# Mutating a nanobody against a MarR family regulator

The surface this nanobody covers combines helices, strands and loops, with hydrophobic side chains set among basic ones. It belongs to a MarR family EPS-associated transcriptional regulator from Ahniella affigens. Every structure and binding effect described here is computed, not measured.

Target: MPSSRPQSNRSNGHMARRAPKGGSVPRRQSGNLTSPAEQLRDAELQVLRLIEQEPALRQRDIAERLQLSLGKANYCIRALIELGWLAVQPIRNAANKLSYRYLLTAAGRNQRARAASVFLERKRREFQTLSAEIAELEHELARLTKEHP

Starting nanobody: QVQLQESGGGLVMTGGSLRLSCAVSGRSISDFVMAWFRQAPGKEREFVSGMIPSVGVTYSADSVKDRFTISRDKTKNTVYLQMNSLKPEDTAVYYCAAIDWSEVDDLIDPDSYDYWGQGTQVTVSS

Folding the sequences together gives this model.
């Protein structure tokens, strides 16, 4: 789901359908209200978080942990490297294999708290929406059960 | 179809220099991890030097890291191996290899790589 835009406004309801709020509501502006962390997709934020916790993971491992395709995981890693938040380092592991390790740079560490805050706030909004839906369904069921004993 | 074609090999005296080229067709080198391997007669193929062309990260075997430099030219879709201070023990067939960056495992294992050139001979005489 795109982080910057709600579903299309093709809703053209009248009073019987509640008027839409703010026909001229300004769109959220990336340049004024968003940092680079706020422009990242959830997958990119999850990749950043996972790499901080487990810097020795290969891209295949990251893809499996986050349930992404290998291509999507690679894209997320490239995006974070382009921002300067990750670096790539070849390293020998205990089996004497040479593999890449993805490490947070100083810039990436400075952004970690903001990235975590962005992700938490997105999850809080999802929770509020789901809680409201559950409450509505509970009230509806209680009403139906009273009316139909 | 991805194809790798090496060039630039030949005969050179000890202490001399050569530059190998690996021209790639079919796909962009920016999608790959690229590496040079070499195989001397009677020996197994061994890793020489490699890189991630899209981000410019390089790595080389300890035996060559002070003498060989891997580089790329994205506009020519080509990877190079500059070999300086050549020694007779550098005599081998040199191979270019590639694999999707997302699929790479052990960087120094030839079995990790999907695409191979046909090789170019480098001979260093005394």
């Amino acid at each position: 789901m795109p982080s910057s835009r709600p579903q299309s406004n093709r809703s053209n309801g009248h009073m019987a359908r509640r008027a839409p709020k703010g026909g001229s509501v300004p769109r959220r502006q990336s340049g004024n209200l968003t940092s680079p962390a706020e422009q990242l997709r959830d997958a990119e934020l999850q990749v950043l978080r996972l790499i901080e916790q487990e810097p020795a993971l290969r891209q295949r491992d990251i893809a499996e942990r986050l349930q992404l395709s290998l291509g999507k995981a690679n894209y997320c890693i490239r995006a974070l490297i382009e921002l300067g938040w990750l670096a790539v380092q070849p390293i020998r592991n205990a089996a004497n294999k040479l593999s890449y390790r993805y490490l947070l740079t100083a810039a990436g560490r400075n952004q970690r708290a903001r990235a975590a805050s962005v992700f938490l706030e997105r999850k809080r909004r999802e929770f509020q929406t789901l809680s409201a839906e559950i409450a509505e369904l509970e009230h509806e069921l209680a009403r139906l059960t009273k009316e139909h004993p | 179809q991805v194809q790798l074609q090496e060039s630039g090999g030949g005969l050179v005296m000890t202490g001399g220099s050569l530059r190998l080229s690996c021209a790639v067709s079919g796909r962009s080198i920016s999608d790959f991890v690229m590496a040079w391997f070499r195989q001397a007669p009677g020996k197994e193929r061994e890793f020489v030097s490699g890189m991630i062309p899209s981000v410019g990260v390089t790595y080389s075997a300890d035996s060559v890291k002070d003498r060989f430099t891997i580089s790329r030219d994205k506009t020519k879709n080509t990877v190079y191996l500059q070999m300086n201070s050549l020694k007779p023990e550098d005599t081998a067939v040199y191979y270019c290899a590639a694999i999707d960056w997302s699929e790479v495992d052990d960087l120094i294992d030839p079995d990790s790589y999907d695409y191979w050139g046909q090789g170019t001979q480098v001979t260093v005489s005394s």

Numbering runs sequentially along each chain, without an antibody scheme. Mutations are always in the binder, and each mutant is compared with the baseline, the best design so far.

## V33I and Y59N

Which better describes the V33I/Y59N mutant: a stronger binder than the baseline, or a weaker one?

Prediction: A weaker one.

In CDR1, V33 rests on target Y100, whereas isoleucine finds no steady partner. In CDR2, Y59 covers target P90 and L98, but asparagine keeps only L98. The pose shifts, and either loss of packing could be responsible. The starting design remains the baseline.

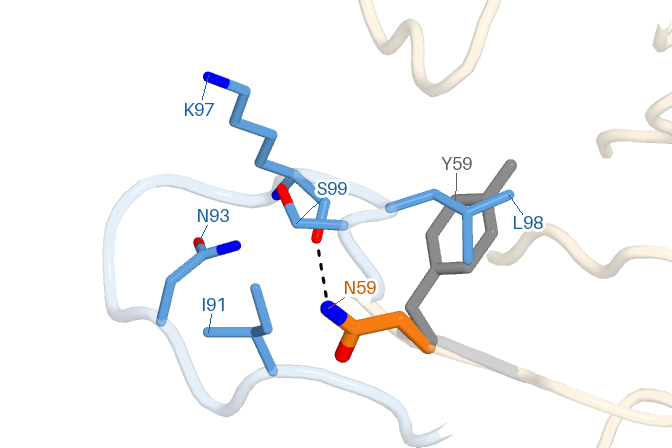
Y59N near target K97, L98 and S99, with the old binder overlaid on the new pose: old side chain gray, new orange, target residues blue. Throughout, dashed lines are the polar contacts of just the one model drawn; the discussion ignores those that don't recur across predictions.

## D106N and L107T

Does the D106N/L107T mutant gain or lose affinity relative to the baseline?

Prediction: It gains affinity.

In CDR3, D106 and L107 originally hydrogen-bond to the backbone of target L98. In a shifted pose, N106 pairs backbone to backbone with target Y100, while T107 packs on target K97 and hydrogen-bonds to S99. Framework F47 also reaches target N96 and L98. Neutral polar side chains may suit this stretch, though neither mutation is tested alone. Both join the baseline.

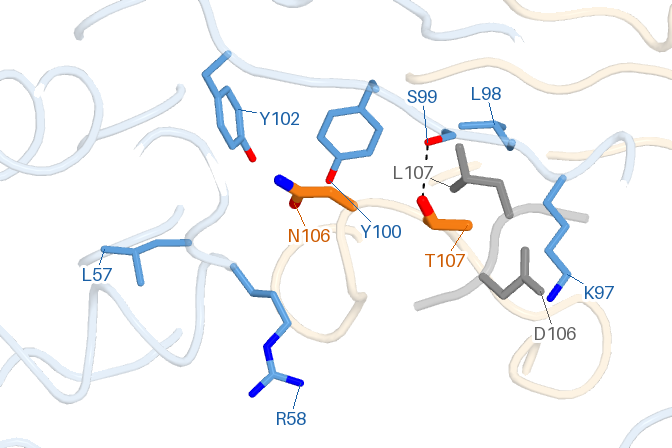
D106N and L107T beside target K97 through Y100, with the old binder overlaid.

## S54F and S102A

Are S54F and S102A worth making?

Prediction: Probably, yes. Binding improves.

S54 in CDR2 only grazes target R78, while phenylalanine lies against the target helix at R78, I81 and E82. In CDR3, position 102 touches target N74 as either serine or alanine. The ring's added coverage is a plausible explanation, but the two effects cannot be separated. Both mutations are kept.

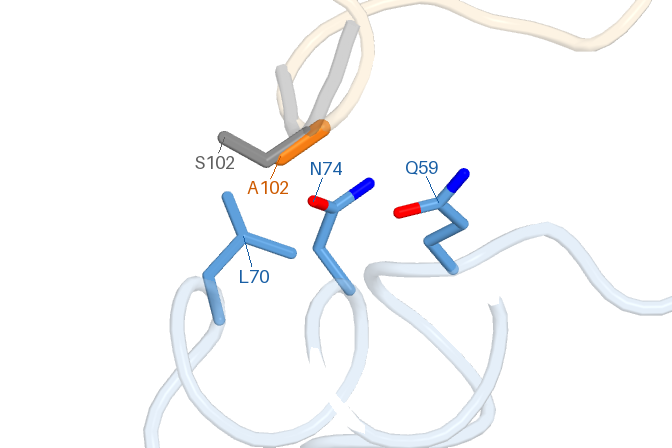
S102A near target Q59, L70 and N74.

## F54Y and Y59F

Is the F54Y/Y59F mutant a stronger or weaker binder than the baseline?

Prediction: Neither; it binds about equally.

The hydroxyl added at 54 brings a hydrogen bond to target E82, but contact with target I81 goes. Removing the hydroxyl at 59 costs a bond to the target's N93 backbone, and the ring settles on target P90, L98 and Y100. Gains and losses may cancel. The baseline stays.

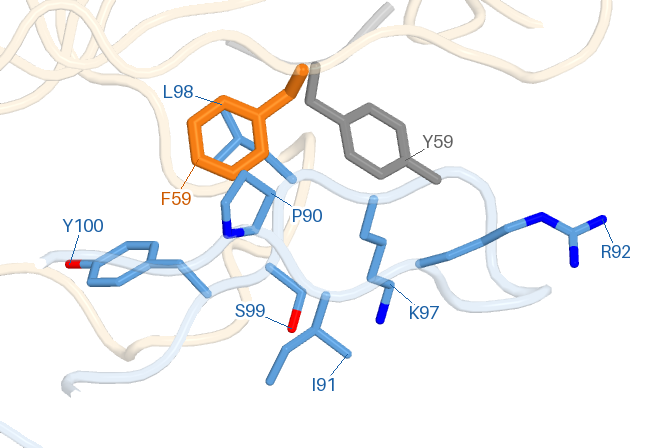
Y59F among target P90, R92, L98 and Y100.

## I52L

Does I52L raise or lower affinity?

Prediction: It lowers affinity sharply.

Both isomers pack on target Y100, so this CDR2 contact alone does not explain the drop. Elsewhere, binder D31 loses its salt bridge to target R78, and binder F54 and V55 lose contacts with the same helix. Isoleucine's branching near the backbone may help position the loop. I52 is retained.

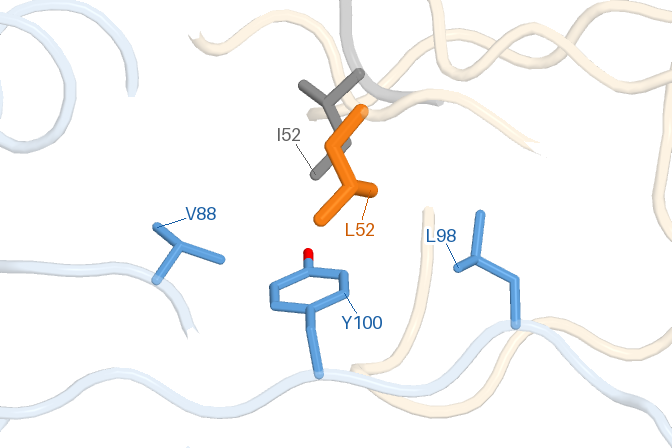
I52L near target V88, L98 and Y100, with the old binder overlaid.

## I52L and D105S

Is it worth combining I52L with D105S?

Prediction: Probably not; binding falls steeply.

In the baseline, I52 touches target Y100 and CDR3's D105 forms a salt bridge with target R58. The mutant cannot be placed reliably, so its contacts are unknown. Serine lacks the charge for that bridge, but I52L already does badly alone, leaving the cost of D105S unclear. Neither is kept.

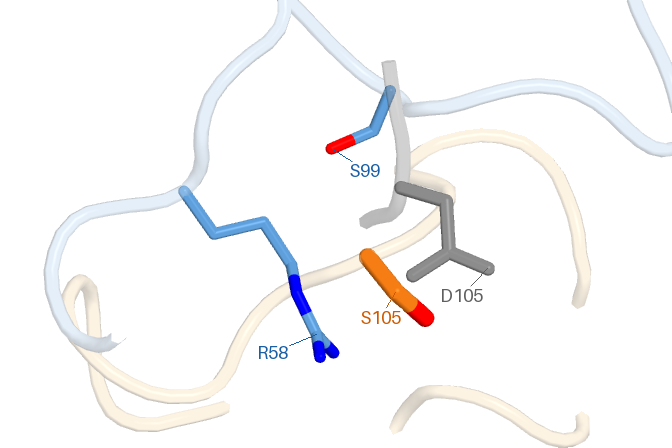
D105S near target R58 and S99.

## N106F

Does N106F make a stronger binder or a weaker one?

Prediction: A much weaker one.

N106 makes backbone hydrogen bonds with target S99 and Y100. Phenylalanine loses these and leans on target L98, while binder Y59 and S60 lose their bonds to the target loop at N93 and R92. The bulky ring probably prevents the close approach that backbone pairing needs. The baseline keeps N106.

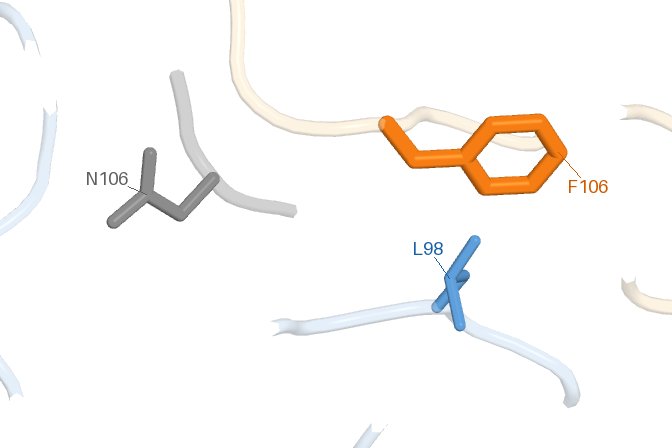
N106F beside target L98, with the old binder overlaid.

## F54R and W101M

Does the F54R/W101M mutant gain or lose affinity?

Prediction: It loses a great deal.

Arginine at 54 gives up target I81 and E82 and puts a positive charge beside target R78. In CDR3, methionine cannot replace the hydrogen bond from W101 to target Y100 and only brushes the surface. Charge repulsion and the lost aromatic rings could both contribute. Both mutations are dropped.

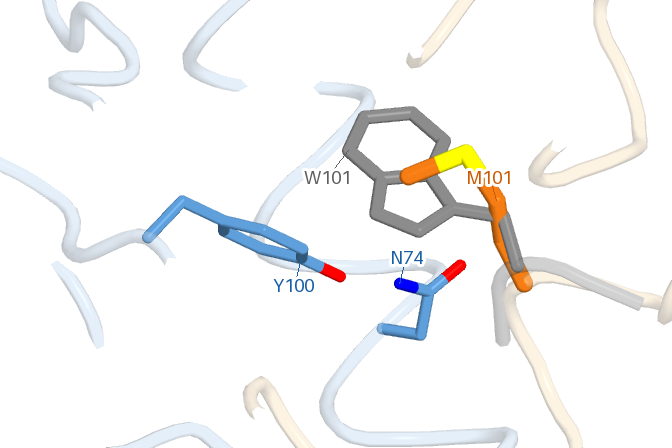
W101M near target N74 and Y100, with the old binder overlaid.

## D31S and V57T

Would D31S with V57T be worthwhile?

Prediction: Probably not; binding drops sharply.

Serine at 31 in CDR1 removes the salt bridge to target R78, and neighbouring binder S30 loses its bond to that arginine too. Threonine at 57 in CDR2 still touches target V88 and P90, but brings a hydroxyl to a hydrophobic patch. Either change could be costly, and the baseline stands.

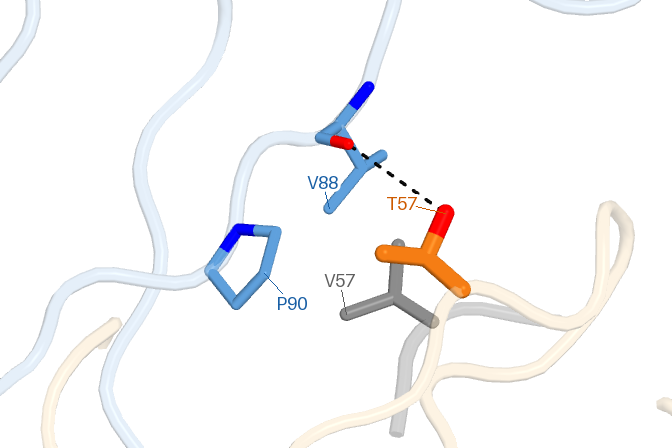
V57T against target V88 and P90.

## V33R and V57L

Is the V33R/V57L mutant stronger or weaker than the baseline?

Prediction: Weaker.

Position 33 makes only glancing contact as valine or arginine. Leucine at 57 keeps target P90 but trades V88 for L98 and Y100. The pose shifts, and binder Y59 loses its hold on target I91, R92 and N93. The longer side chains may disturb the fit. Both valines stay.

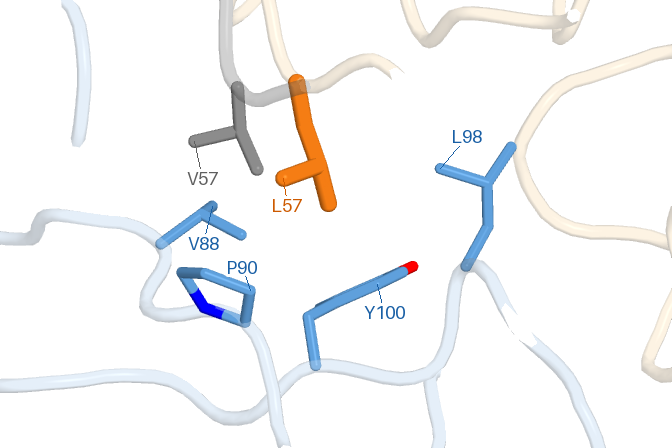
V57L among target V88, P90, L98 and Y100.

## F54D and A102I

Do F54D and A102I raise or lower affinity?

Prediction: They lower it greatly.

Aspartate at 54 hardly reaches target R78, despite their opposite charges, and the ring's packing on the helix disappears. Isoleucine at 102 touches target N74, as alanine does, but the pose shifts. Lost coverage at 54 or crowding at 102 could explain the result. Neither is carried forward.

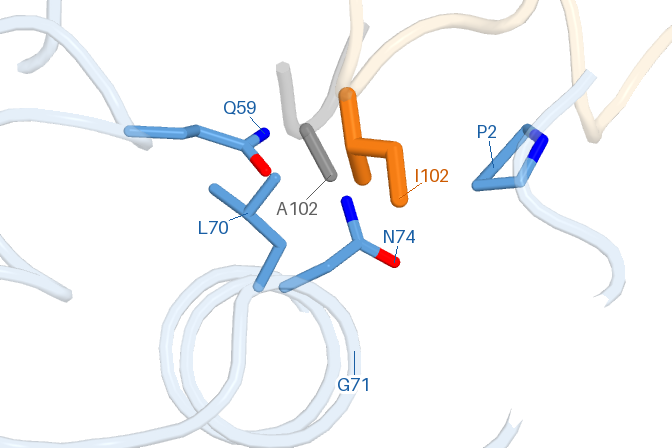
A102I near target Q59, L70, G71 and N74.

## V55T and T107G

Is there a case for V55T with T107G?

Prediction: Probably not; binding falls.

Threonine at 55 in CDR2 preserves valine's contacts with target I81 and V88, though it is more polar. Glycine at 107 loses the hydrogen bond to target S99 and most packing there and on K97. It may also loosen CDR3, but the blame cannot be assigned to one mutation. The baseline is unchanged.

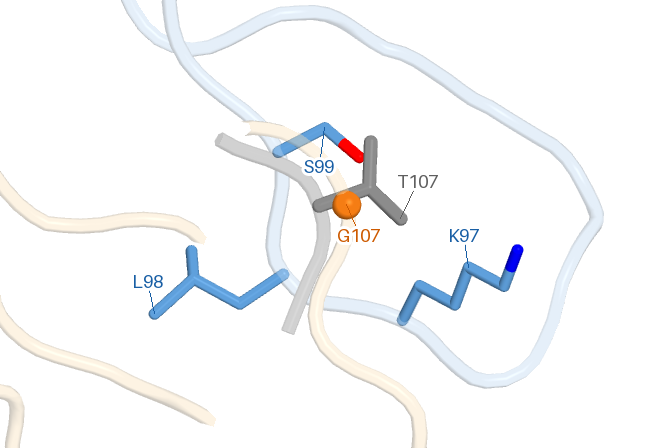
T107G beside target K97, L98 and S99.

## V104A

Which better describes the V104A mutant: stronger than the baseline, or weaker?

Prediction: Stronger.

This CDR3 position only skims target Y100 before and after, so its own contacts do not explain the gain. Elsewhere, binder W101 reaches target I81, binder A102 reaches L70 and binder V33 reaches L98, although binder V55 and I108 give up some packing. The smaller side chain may let CDR3 settle closer. V104A joins the baseline.

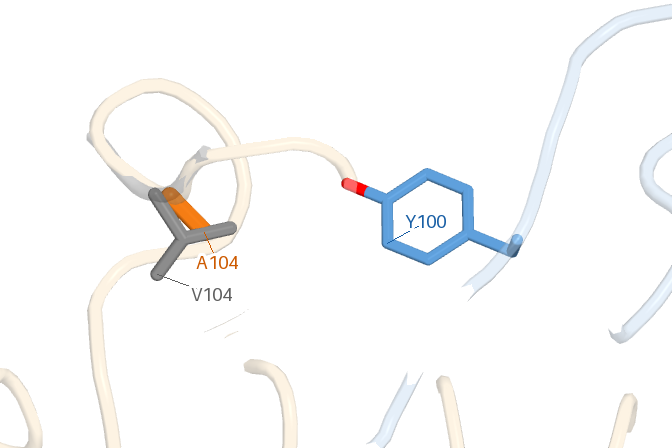
V104A beside target Y100.

## G50A and Y59F

Does the G50A/Y59F mutant gain or lose affinity?

Prediction: It loses affinity.

Alanine at 50 in CDR2 turns a faint touch on target L98 into packing. Phenylalanine at 59 loses tyrosine's hydrogen bonds to target N93 and moves toward target P90 and Y100, while binder S60 releases target R92. Y59F accompanies an unchanged outcome earlier, with a different partner and baseline, so the hydroxyl's value remains uncertain. Neither mutation is kept.

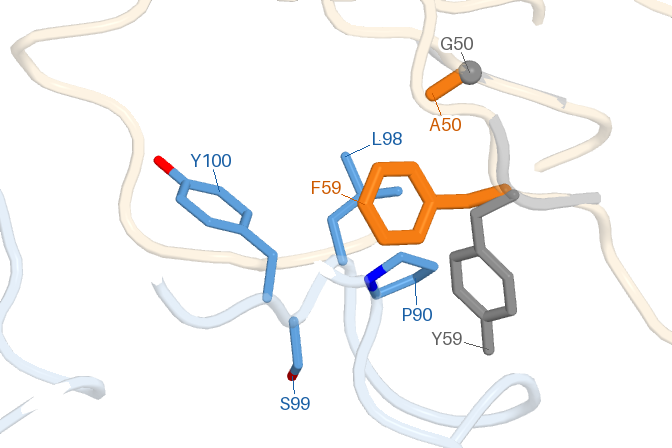
G50A and Y59F near target P90, L98, S99 and Y100, with the old binder overlaid.

## W101M and Y113F

Are W101M and Y113F worth adopting?

Prediction: Probably not; binding weakens.

W101 spans target I77, R78 and I81 and hydrogen-bonds to target Y100, whereas methionine keeps only R78. At the end of CDR3, Y113 just grazes target L98, and phenylalanine has no steady contact. Losing tryptophan is the likelier cause, although it is not isolated. The baseline stays.

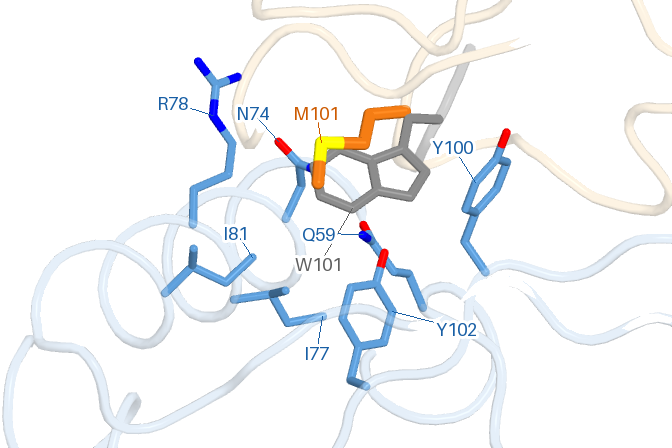
W101M near target I77, R78, I81 and Y100.

## The resulting design

The best design carries S54F, S102A, V104A, D106N and L107T. It is predicted to bind far better than the starting nanobody, with a confidently modelled interface.

Final nanobody: QVQLQESGGGLVMTGGSLRLSCAVSGRSISDFVMAWFRQAPGKEREFVSGMIPFVGVTYSADSVKDRFTISRDKTKNTVYLQMNSLKPEDTAVYYCAAIDWAEADNTIDPDSYDYWGQGTQVTVSS

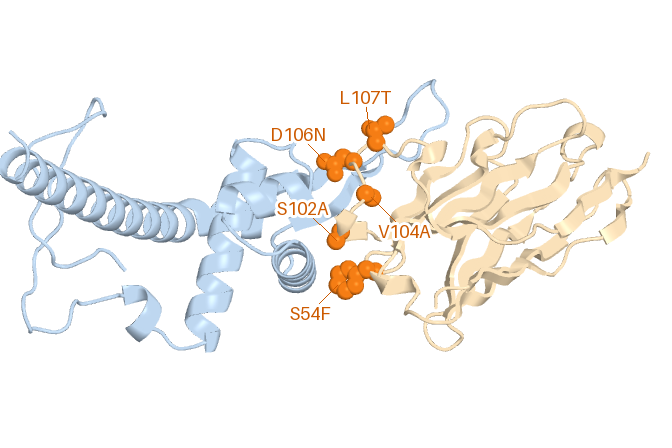
The final complex, with the target pale blue, the binder pale orange and the side chains that differ from the start as orange spheres.

## What this target wants from a binder

On the target helix bearing R78 and I81, the predictions favor aromatic rings at binder positions 54 and 101, with acidic D31 meeting the arginine. Binder D105 pairs with target R58, though its contribution is not isolated.

Over target V88, P90 and Y100, they favor compact hydrophobic side chains: isoleucine at binder position 52 and valine at 55 and 57. Binder Y59 holds the target loop around R92 and N93. Along target K97 to Y100, the preferred CDR3 offers hydrogen bonds through N106 and T107, with small alanines nearby at 102 and 104.

The clearest things to avoid are leucine at 52 and phenylalanine at 106, each predicted to be very costly alone. Paired mutations also argue, less directly, against charge at 54, methionine at 101, glycine at 107 and removing the acid at 31.